# Designing a nanobody against a bacterial stress-responsive A/B barrel domain

The target is a stress-responsive A/B barrel domain from bacteria.

Target sequence: MKHYIIAKFKDRDDTEKLLPEIKALFQKTLNIKGIESVIIHKSNSTRDNRYSIMIEMNLSPEGLENFDASEVHKEWKATYGDRLESKAIFDCD

Starting nanobody, numbered sequentially along the chain: QVQLQESGGGVVGPGGSLRLACAFSGRTGGLDEAAWFRQTPGEERDFVAAIKLSTGSTSYGDFVEGRFTITRDNAKNTVNLQMNFLKPEDTADYYCAAMEEDDGVLRYDYWGQGTQVTVSS

Predicted structure:
Amino acid sequence: MKHYIIAKFKDRDDTEKLLPEIKALFQKTLNIKGIESVIIHKSNSTRDNRYSIMIEMNLSPEGLENFDASEVHKEWKATYGDRLESKAIFDCD
Amino acid sequence: QVQLQESGGGVVGPGGSLRLACAFSGRTGGLDEAAWFRQTPGEERDFVAAIKLSTGSTSYGDFVEGRFTITRDNAKNTVNLQMNFLKPEDTADYYCAAMEEDDGVLRYDYWGQGTQVTVSS
């Protein structure tokens, strides 16, 4: 299944600045049972009503449970949560 | 373009030790990270250990509990897993994997054939 984390930063400049460290953080999810791959899509738009990044995780149902409980998920929320204007979650096959 | 070959698997008693080796061949200069995974029938592959090939920085699965050590030898294009204090629950097929430097996709791109580790009581 695919798990999408779609995030909009309060400061648009954070997209470029934070992307390398967000990639390094999510690379650690490959160490979680049930995670197959991660792709971080950067928005190519300057329009105000667009999200900044979309994190695409290919994972099993067990992988999603393990990610939700992981230190990576905790760090994502703790380090970046206050920088987000909005966040959406989308799950599909 | 990259081939991985595991060796060192076998049968040991509880509390025993094994040393697994992974040899890389082909165009290895673009590899970023190497890892060991293990798998038992009917389960998903489980993470054992990883090492960043450029820095030597390591990480381990929670079940390792300090018993395993991953090391690299960049001159020989090898990565090793020293396994100590083996338990019956460590019985699995062990796979070496490698990831190329990221340009957009975070995934282990290359996999070996696996080497069986059996810990019998």

Every structure and every binding effect described here is computed, not measured in a laboratory.

## 1. K52→W

K52 lies in CDR2 of the nanobody, where it makes only slight contact with the target's helix residue Q27. The mutation K52→W exchanges a flexible, positively charged chain for a large, rigid aromatic one. The variant is a far poorer predicted binder than the starting design, which remains the running best. Its placement on the target is too uncertain for new contacts to be read. One possible reason is that the bulky indole is hard to fit where lysine only grazed the surface.

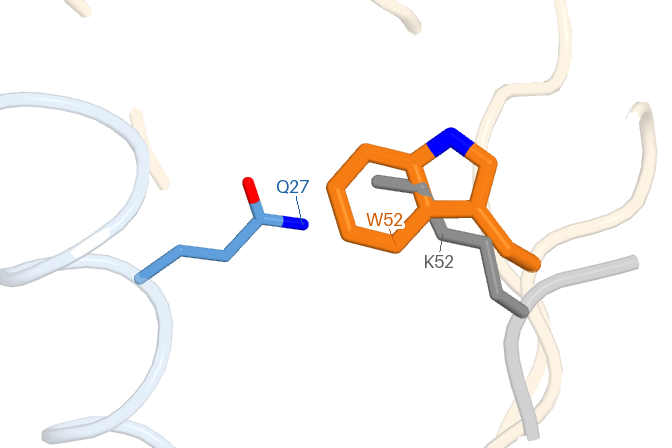
K52→W in close-up, with the old side chain in gray, the new one in orange and target residue Q27 in blue. The close-ups each come from a single predicted structure, whose polar contacts are dashed; some don't hold up in repeat predictions, and the text doesn't count them.

## 2. M99→E

M99, in CDR3, rests against Q27 and L30 on a target helix. The mutation M99→E puts a negative charge where there was a flexible, nonpolar side chain. Predicted binding is greatly reduced, and the starting design stays in place. The model offers no reliable pose for E99, so its contacts are unknown. The likely difficulty is the charge, which gains nothing from a nonpolar neighbor such as L30.

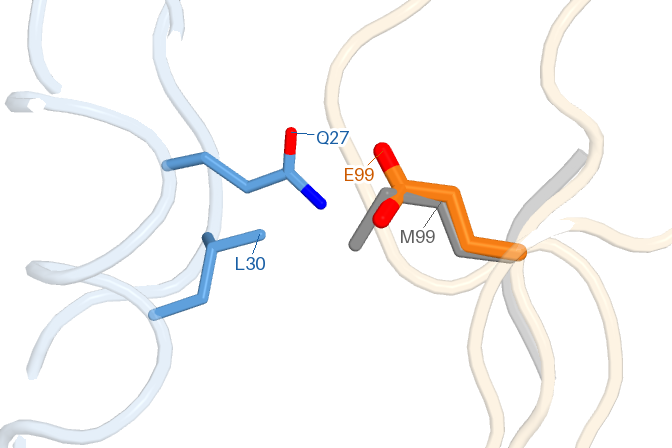
M99→E laid onto the earlier design's pose, with target residues Q27 and L30.

## 3. E33→M

E33 sits in CDR1 and hydrogen-bonds to the target's Q27. The mutation E33→M removes both the charge and the hydrogen bond, leaving a nonpolar chain of similar length. The variant comes out ahead in the prediction and becomes the running best, so M33 is carried forward. M33 has only light contact with Q27, so the gain does not come from a visible new interaction. Perhaps the glutamate's charge cost more to bring into the interface than its one hydrogen bond repaid.

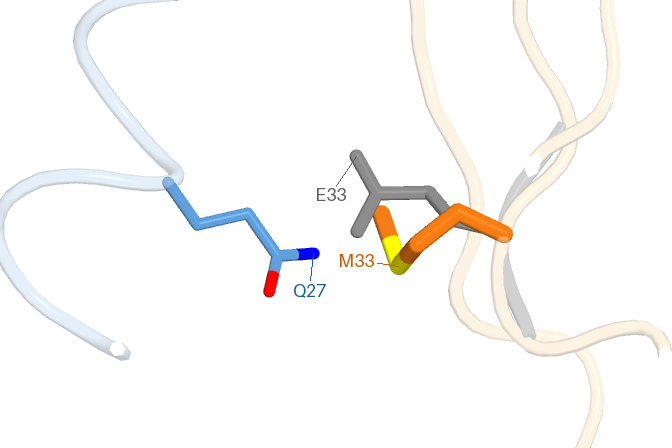
E33→M in close-up, with target residue Q27.

## 4. R107→L

R107, in CDR3, lies against S37 on a target strand. The mutation R107→L keeps some bulk but discards the positive charge and the polar end of the chain. The result is expected to be a much weaker binder than the running best, which is retained. No dependable pose emerges, so the contacts of L107 cannot be described. The loss of arginine's charge is a plausible cause, though the contact with S37 alone does not prove it.

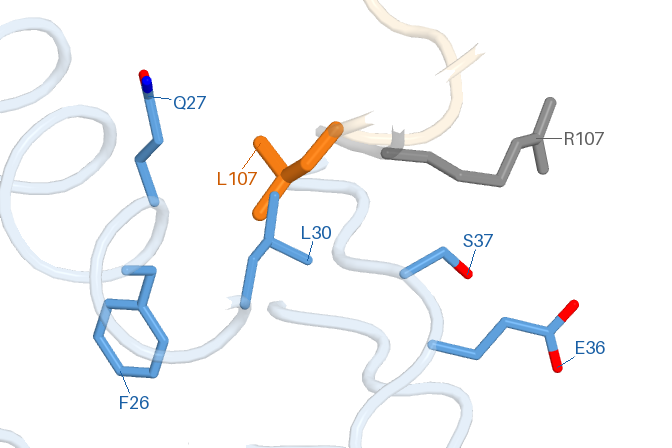
R107→L laid onto the earlier design's pose, with target residues F26, Q27, L30, E36 and S37.

## 5. M33→E and V105→I

Two mutations are made together. M33→E restores the original CDR1 glutamate at a position that lightly touches Q27. V105→I adds one carbon to a CDR3 side chain that sits against the target's strand residue I39. The pair is a poorer predicted binder, and the running best keeps M33 and V105. E33 regains only a light contact with Q27, not its earlier hydrogen bond, while I105 still meets I39. The returning charge may be what hurts, in keeping with variant 3, but the pairing leaves the share of V105→I unknown.

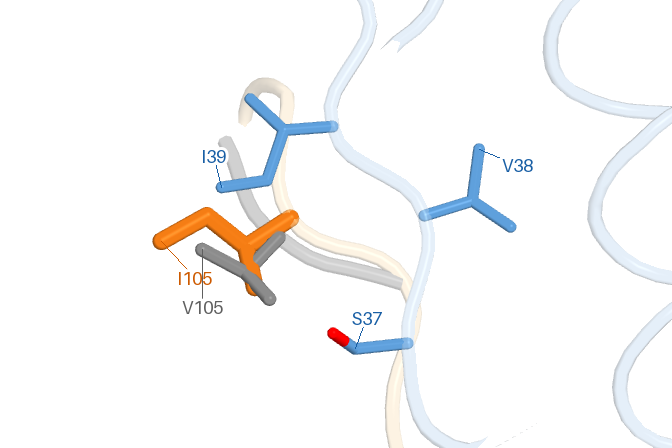
V105→I in close-up, with target residues S37, V38 and I39.

## 6. Y108→I

Y108, in CDR3, places its aromatic ring against L30 on the target helix. The mutation Y108→I keeps a nonpolar side chain but gives up the ring and its hydroxyl. Affinity is expected to fall sharply, and Y108 stays in the running best. The variant has no well-defined predicted pose. A branched aliphatic chain is smaller than tyrosine and probably cannot cover the same surface.

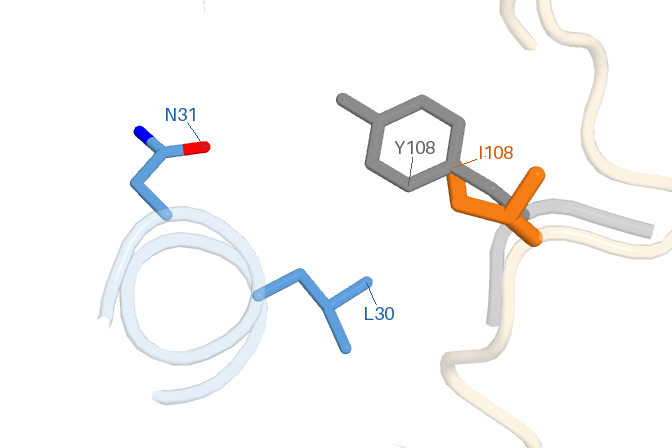
Y108→I in close-up, with target residues L30 and N31.

## 7. Y108→E

The same tyrosine, still resting on L30, is now replaced by a charged residue. Y108→E removes the ring and introduces a negative charge beside a nonpolar leucine. This variant, too, falls far behind the running best in the prediction, and the tyrosine is kept. Again the pose is too uncertain to show what E108 would touch. Losing the aromatic surface is a likely part of the problem, and the charge offers L30 nothing in return.

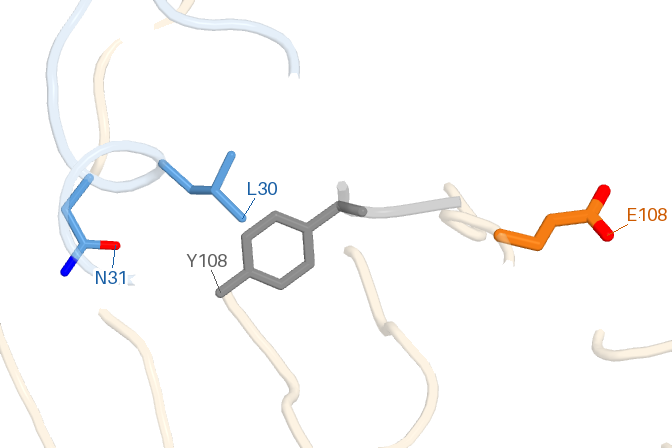
Y108→E laid onto the earlier design's pose, with target residues L30 and N31.

## 8. M99→Q

M99 contacts Q27 and L30, as before. The mutation M99→Q introduces a polar side chain of similar length, this time without a charge. Predicted binding is essentially unchanged, so the running best keeps M99. Q99 hydrogen-bonds to the target's Q27, while the nearby binder residue L106 loses its contact with Q27. The new polar interaction may roughly offset the lost nonpolar contact. Set beside M99→E, this suggests that charge, more than polarity, is the trouble here.

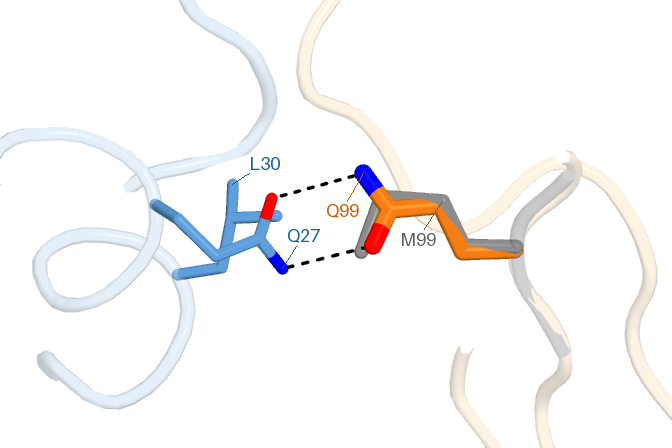
M99→Q in close-up, with target residues Q27 and L30.

## 9. S59→P

S59, in CDR2, hydrogen-bonds to N31 near the end of a target helix. The mutation S59→P removes the hydroxyl and puts a rigid ring in its place. The variant is level with the running best, which is left as it was. P59 touches N31 only lightly, but binder residues D32 and K52 each form a hydrogen bond to Q27 in the new model. These may compensate for the one that is lost.

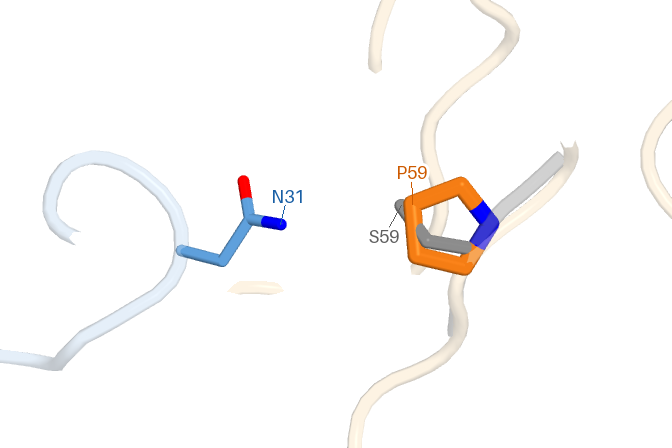
S59→P in close-up, with target residue N31.

## 10. G104→L

G104, in CDR3, has no side chain and lightly brushes V38, I39 and I40 on a target strand. The mutation G104→L supplies a sizeable nonpolar group. It makes a better predicted binder, and L104 joins M33 in the running best. L104 settles against L19 and I40, and its backbone hydrogen-bonds to the backbone of I40. Elsewhere, the backbone of D102 hydrogen-bonds to K23, and L106 gains contact with K23. The likely reason is simple: leucine fills nonpolar space that glycine leaves empty.

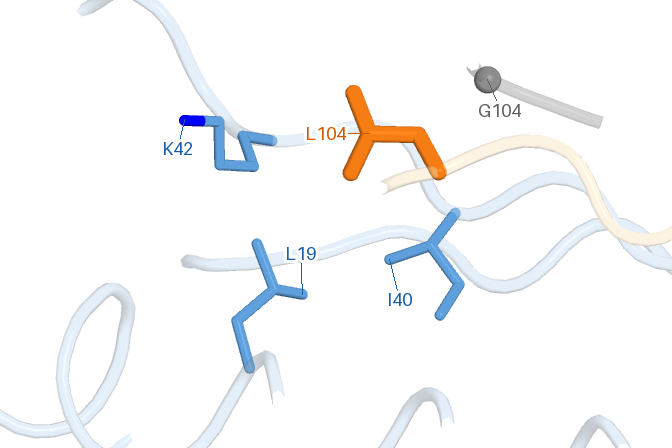
G104→L in close-up, with target residues L19, I40 and K42.

## 11. D32→E and D102→N

This variant carries two mutations. D32→E lengthens an acidic CDR1 side chain that lightly touches Q27. D102→N neutralizes a CDR3 residue whose backbone hydrogen-bonds to the target's K23. Together they are expected to enhance affinity, and both enter the running best. E32 now forms a salt bridge with K23, while N102 keeps its backbone hydrogen bond. The longer acid's reach to the lysine is a reasonable explanation, but the variant does not separate the two contributions.

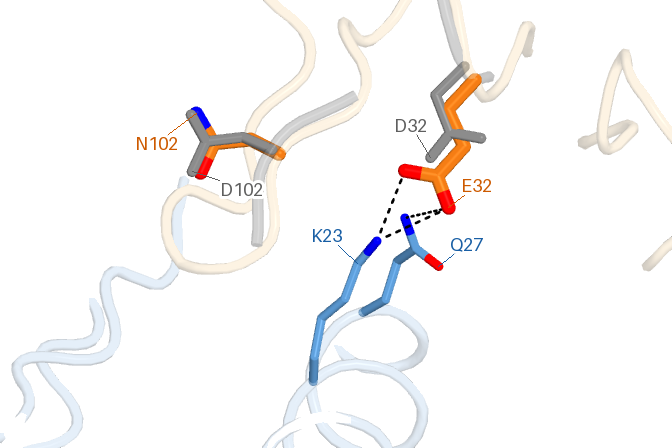
D32→E and D102→N in close-up, with target residues K23 and Q27.

## 12. D103→P

D103, in CDR3, makes slight contact with K23. The mutation D103→P trades an acidic side chain for a rigid, uncharged ring. The prediction shows no real difference, and D103 remains in the running best. P103 touches K23 just as lightly, although the neighboring N102 loses its backbone hydrogen bond to that lysine. That loss seems to matter little, and the contacts do not show what makes up for it.

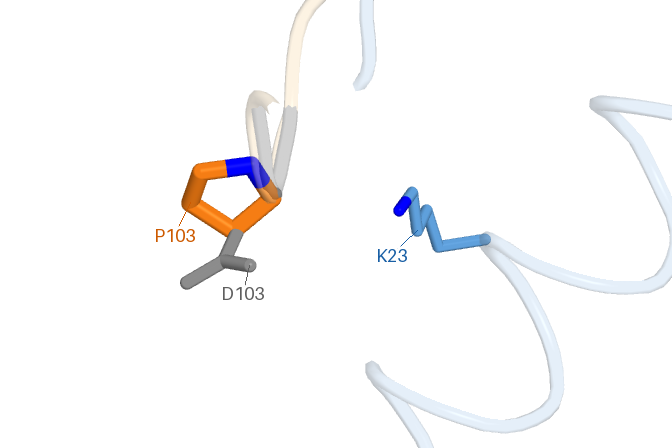
D103→P in close-up, with target residue K23.

## 13. E32→D and Y108→F

Again two mutations are combined. E32→D shortens the acid that forms a salt bridge with K23, and Y108→F removes only the hydroxyl from the ring resting on L30. The pair is a much poorer predicted binder, so E32 and Y108 are both retained. D32 loses the salt bridge and merely touches Q27, whereas F108 still rests on L30. The lost ionic contact probably contributes, but the missing hydroxyl may matter too, and this variant cannot apportion the blame.

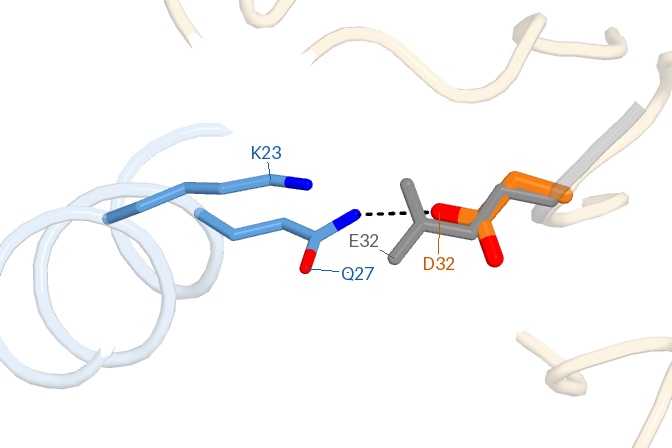
E32→D in close-up, with target residues K23 and Q27.

## 14. R107→H

R107 still lies against S37. The mutation R107→H brings in a shorter, aromatic side chain that is mostly uncharged at neutral pH. Predicted binding drops severely, and the arginine stays. H107 contacts both E36 and S37, yet N102 loses its backbone hydrogen bond to K23. Local contact is therefore not what fails; the loss of arginine's full positive charge, shared with R107→L, is a possible reason.

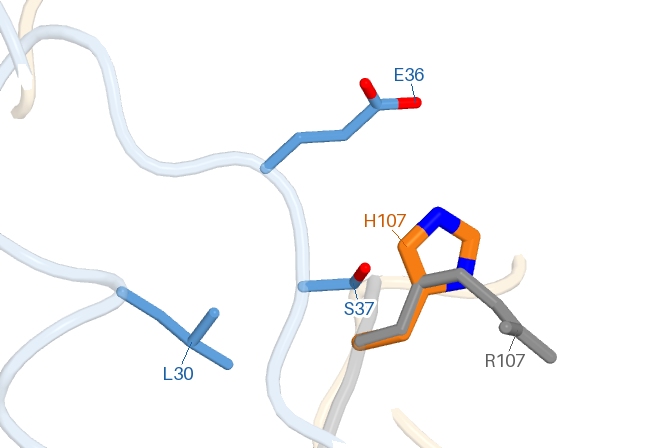
R107→H in close-up, with target residues L30, E36 and S37.

## 15. E32→L

E32 forms its salt bridge with K23. The mutation E32→L substitutes a nonpolar chain that cannot make one. The variant comes out behind in the prediction, though not as far behind as some others, and E32 is kept. L32 has only light contact with Q27. D103 gains a backbone hydrogen bond to K23, but L104 loses its contact with L19. With only one residue changed, the result supports a useful role for the acid opposite K23.

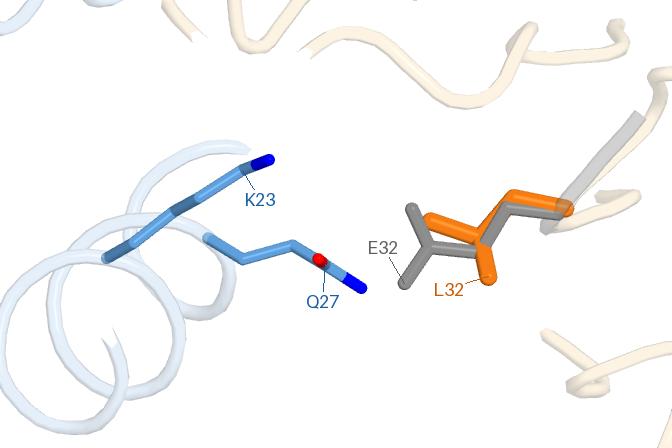
E32→L in close-up, with target residues K23 and Q27.

## 16. L106→Y

L106, in CDR3, touches K23, F26, Q27 and V38, and its backbone pairs with that of V38. The mutation L106→Y brings a larger, aromatic side chain with a polar hydroxyl. It is expected to be a far weaker binder, leaving L106 in the running best. Y106 keeps the backbone pairing and reaches L30, but loses F26. Around it, the E32 salt bridge, the M99 contact with Q27 and the N102 hydrogen bond all disappear, while D103 gains a backbone hydrogen bond to K23. The larger ring probably disturbs its surroundings.

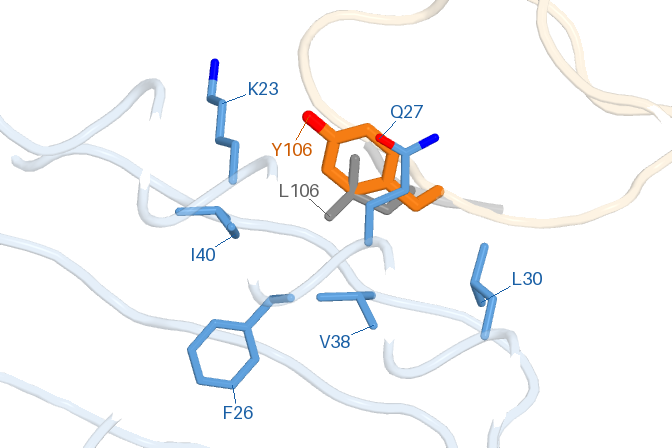
L106→Y in close-up, with target residues K23, F26, Q27, L30, V38 and I40.

## 17. R107→Y

R107 again starts in contact with S37. The mutation R107→Y provides a large aromatic side chain with a hydroxyl but no positive charge. Affinity is expected to be strongly reduced, and the running best does not change. Y107 still rests against S37, so the listed contacts do not explain the drop. As with leucine and histidine, what is missing is arginine's charge.

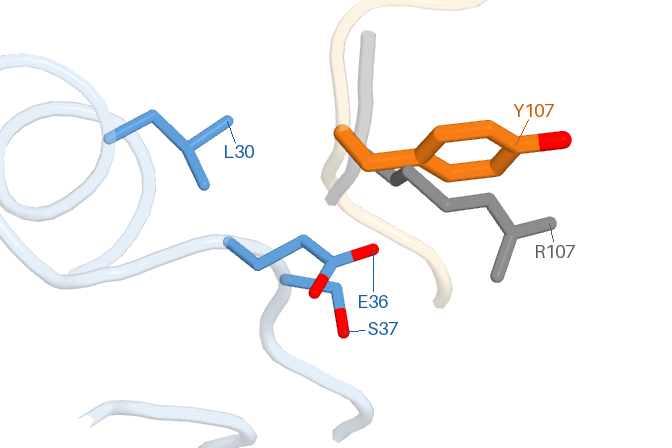
R107→Y in close-up, with target residues L30, E36 and S37.

## The final design

The overall best is the design from variant 11, which carries E33→M, G104→L, D32→E and D102→N. It is a far better predicted binder than the starting nanobody, and its interface is modelled with confidence.

Final nanobody sequence: QVQLQESGGGVVGPGGSLRLACAFSGRTGGLEMAAWFRQTPGEERDFVAAIKLSTGSTSYGDFVEGRFTITRDNAKNTVNLQMNFLKPEDTADYYCAAMEENDLVLRYDYWGQGTQVTVSS

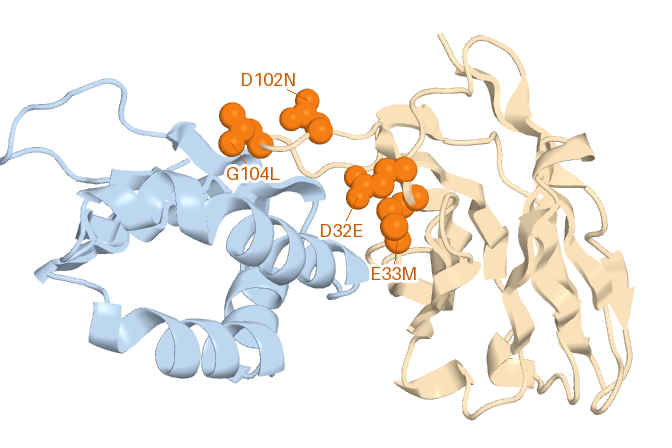
The whole final complex, with the target in pale blue, the binder in pale orange and the side chains that differ from the start as orange spheres.

## What this target wants from a binder

The predictions favor a CDR3 that covers the target's helix and neighboring strand with mostly nonpolar side chains. Position 104 benefits from leucine against L19 and I40. Position 106 favors leucine over tyrosine. Position 108 favors tyrosine: isoleucine and glutamate both fare badly, while phenylalanine was tested only alongside E32→D. At position 99, methionine and glutamine serve about equally well, but glutamate should be avoided.

Charge helps only in the right places. An acid at position 32 that can reach K23 is favored, and leucine there is worse. At position 33, methionine is preferred to glutamate. R107 should be left alone, since leucine, histidine and tyrosine all do much worse, even though its contacts do not fully show why.

In CDR2, tryptophan at position 52 is best avoided, while position 59 accepts serine or proline. Position 103 likewise accepts aspartate or proline. The separate effects of D102→N and V105→I remain open. So does the value of framework residues E43, E44, D46 and F47, which meet the target around N31, K33 and S60 but were never varied.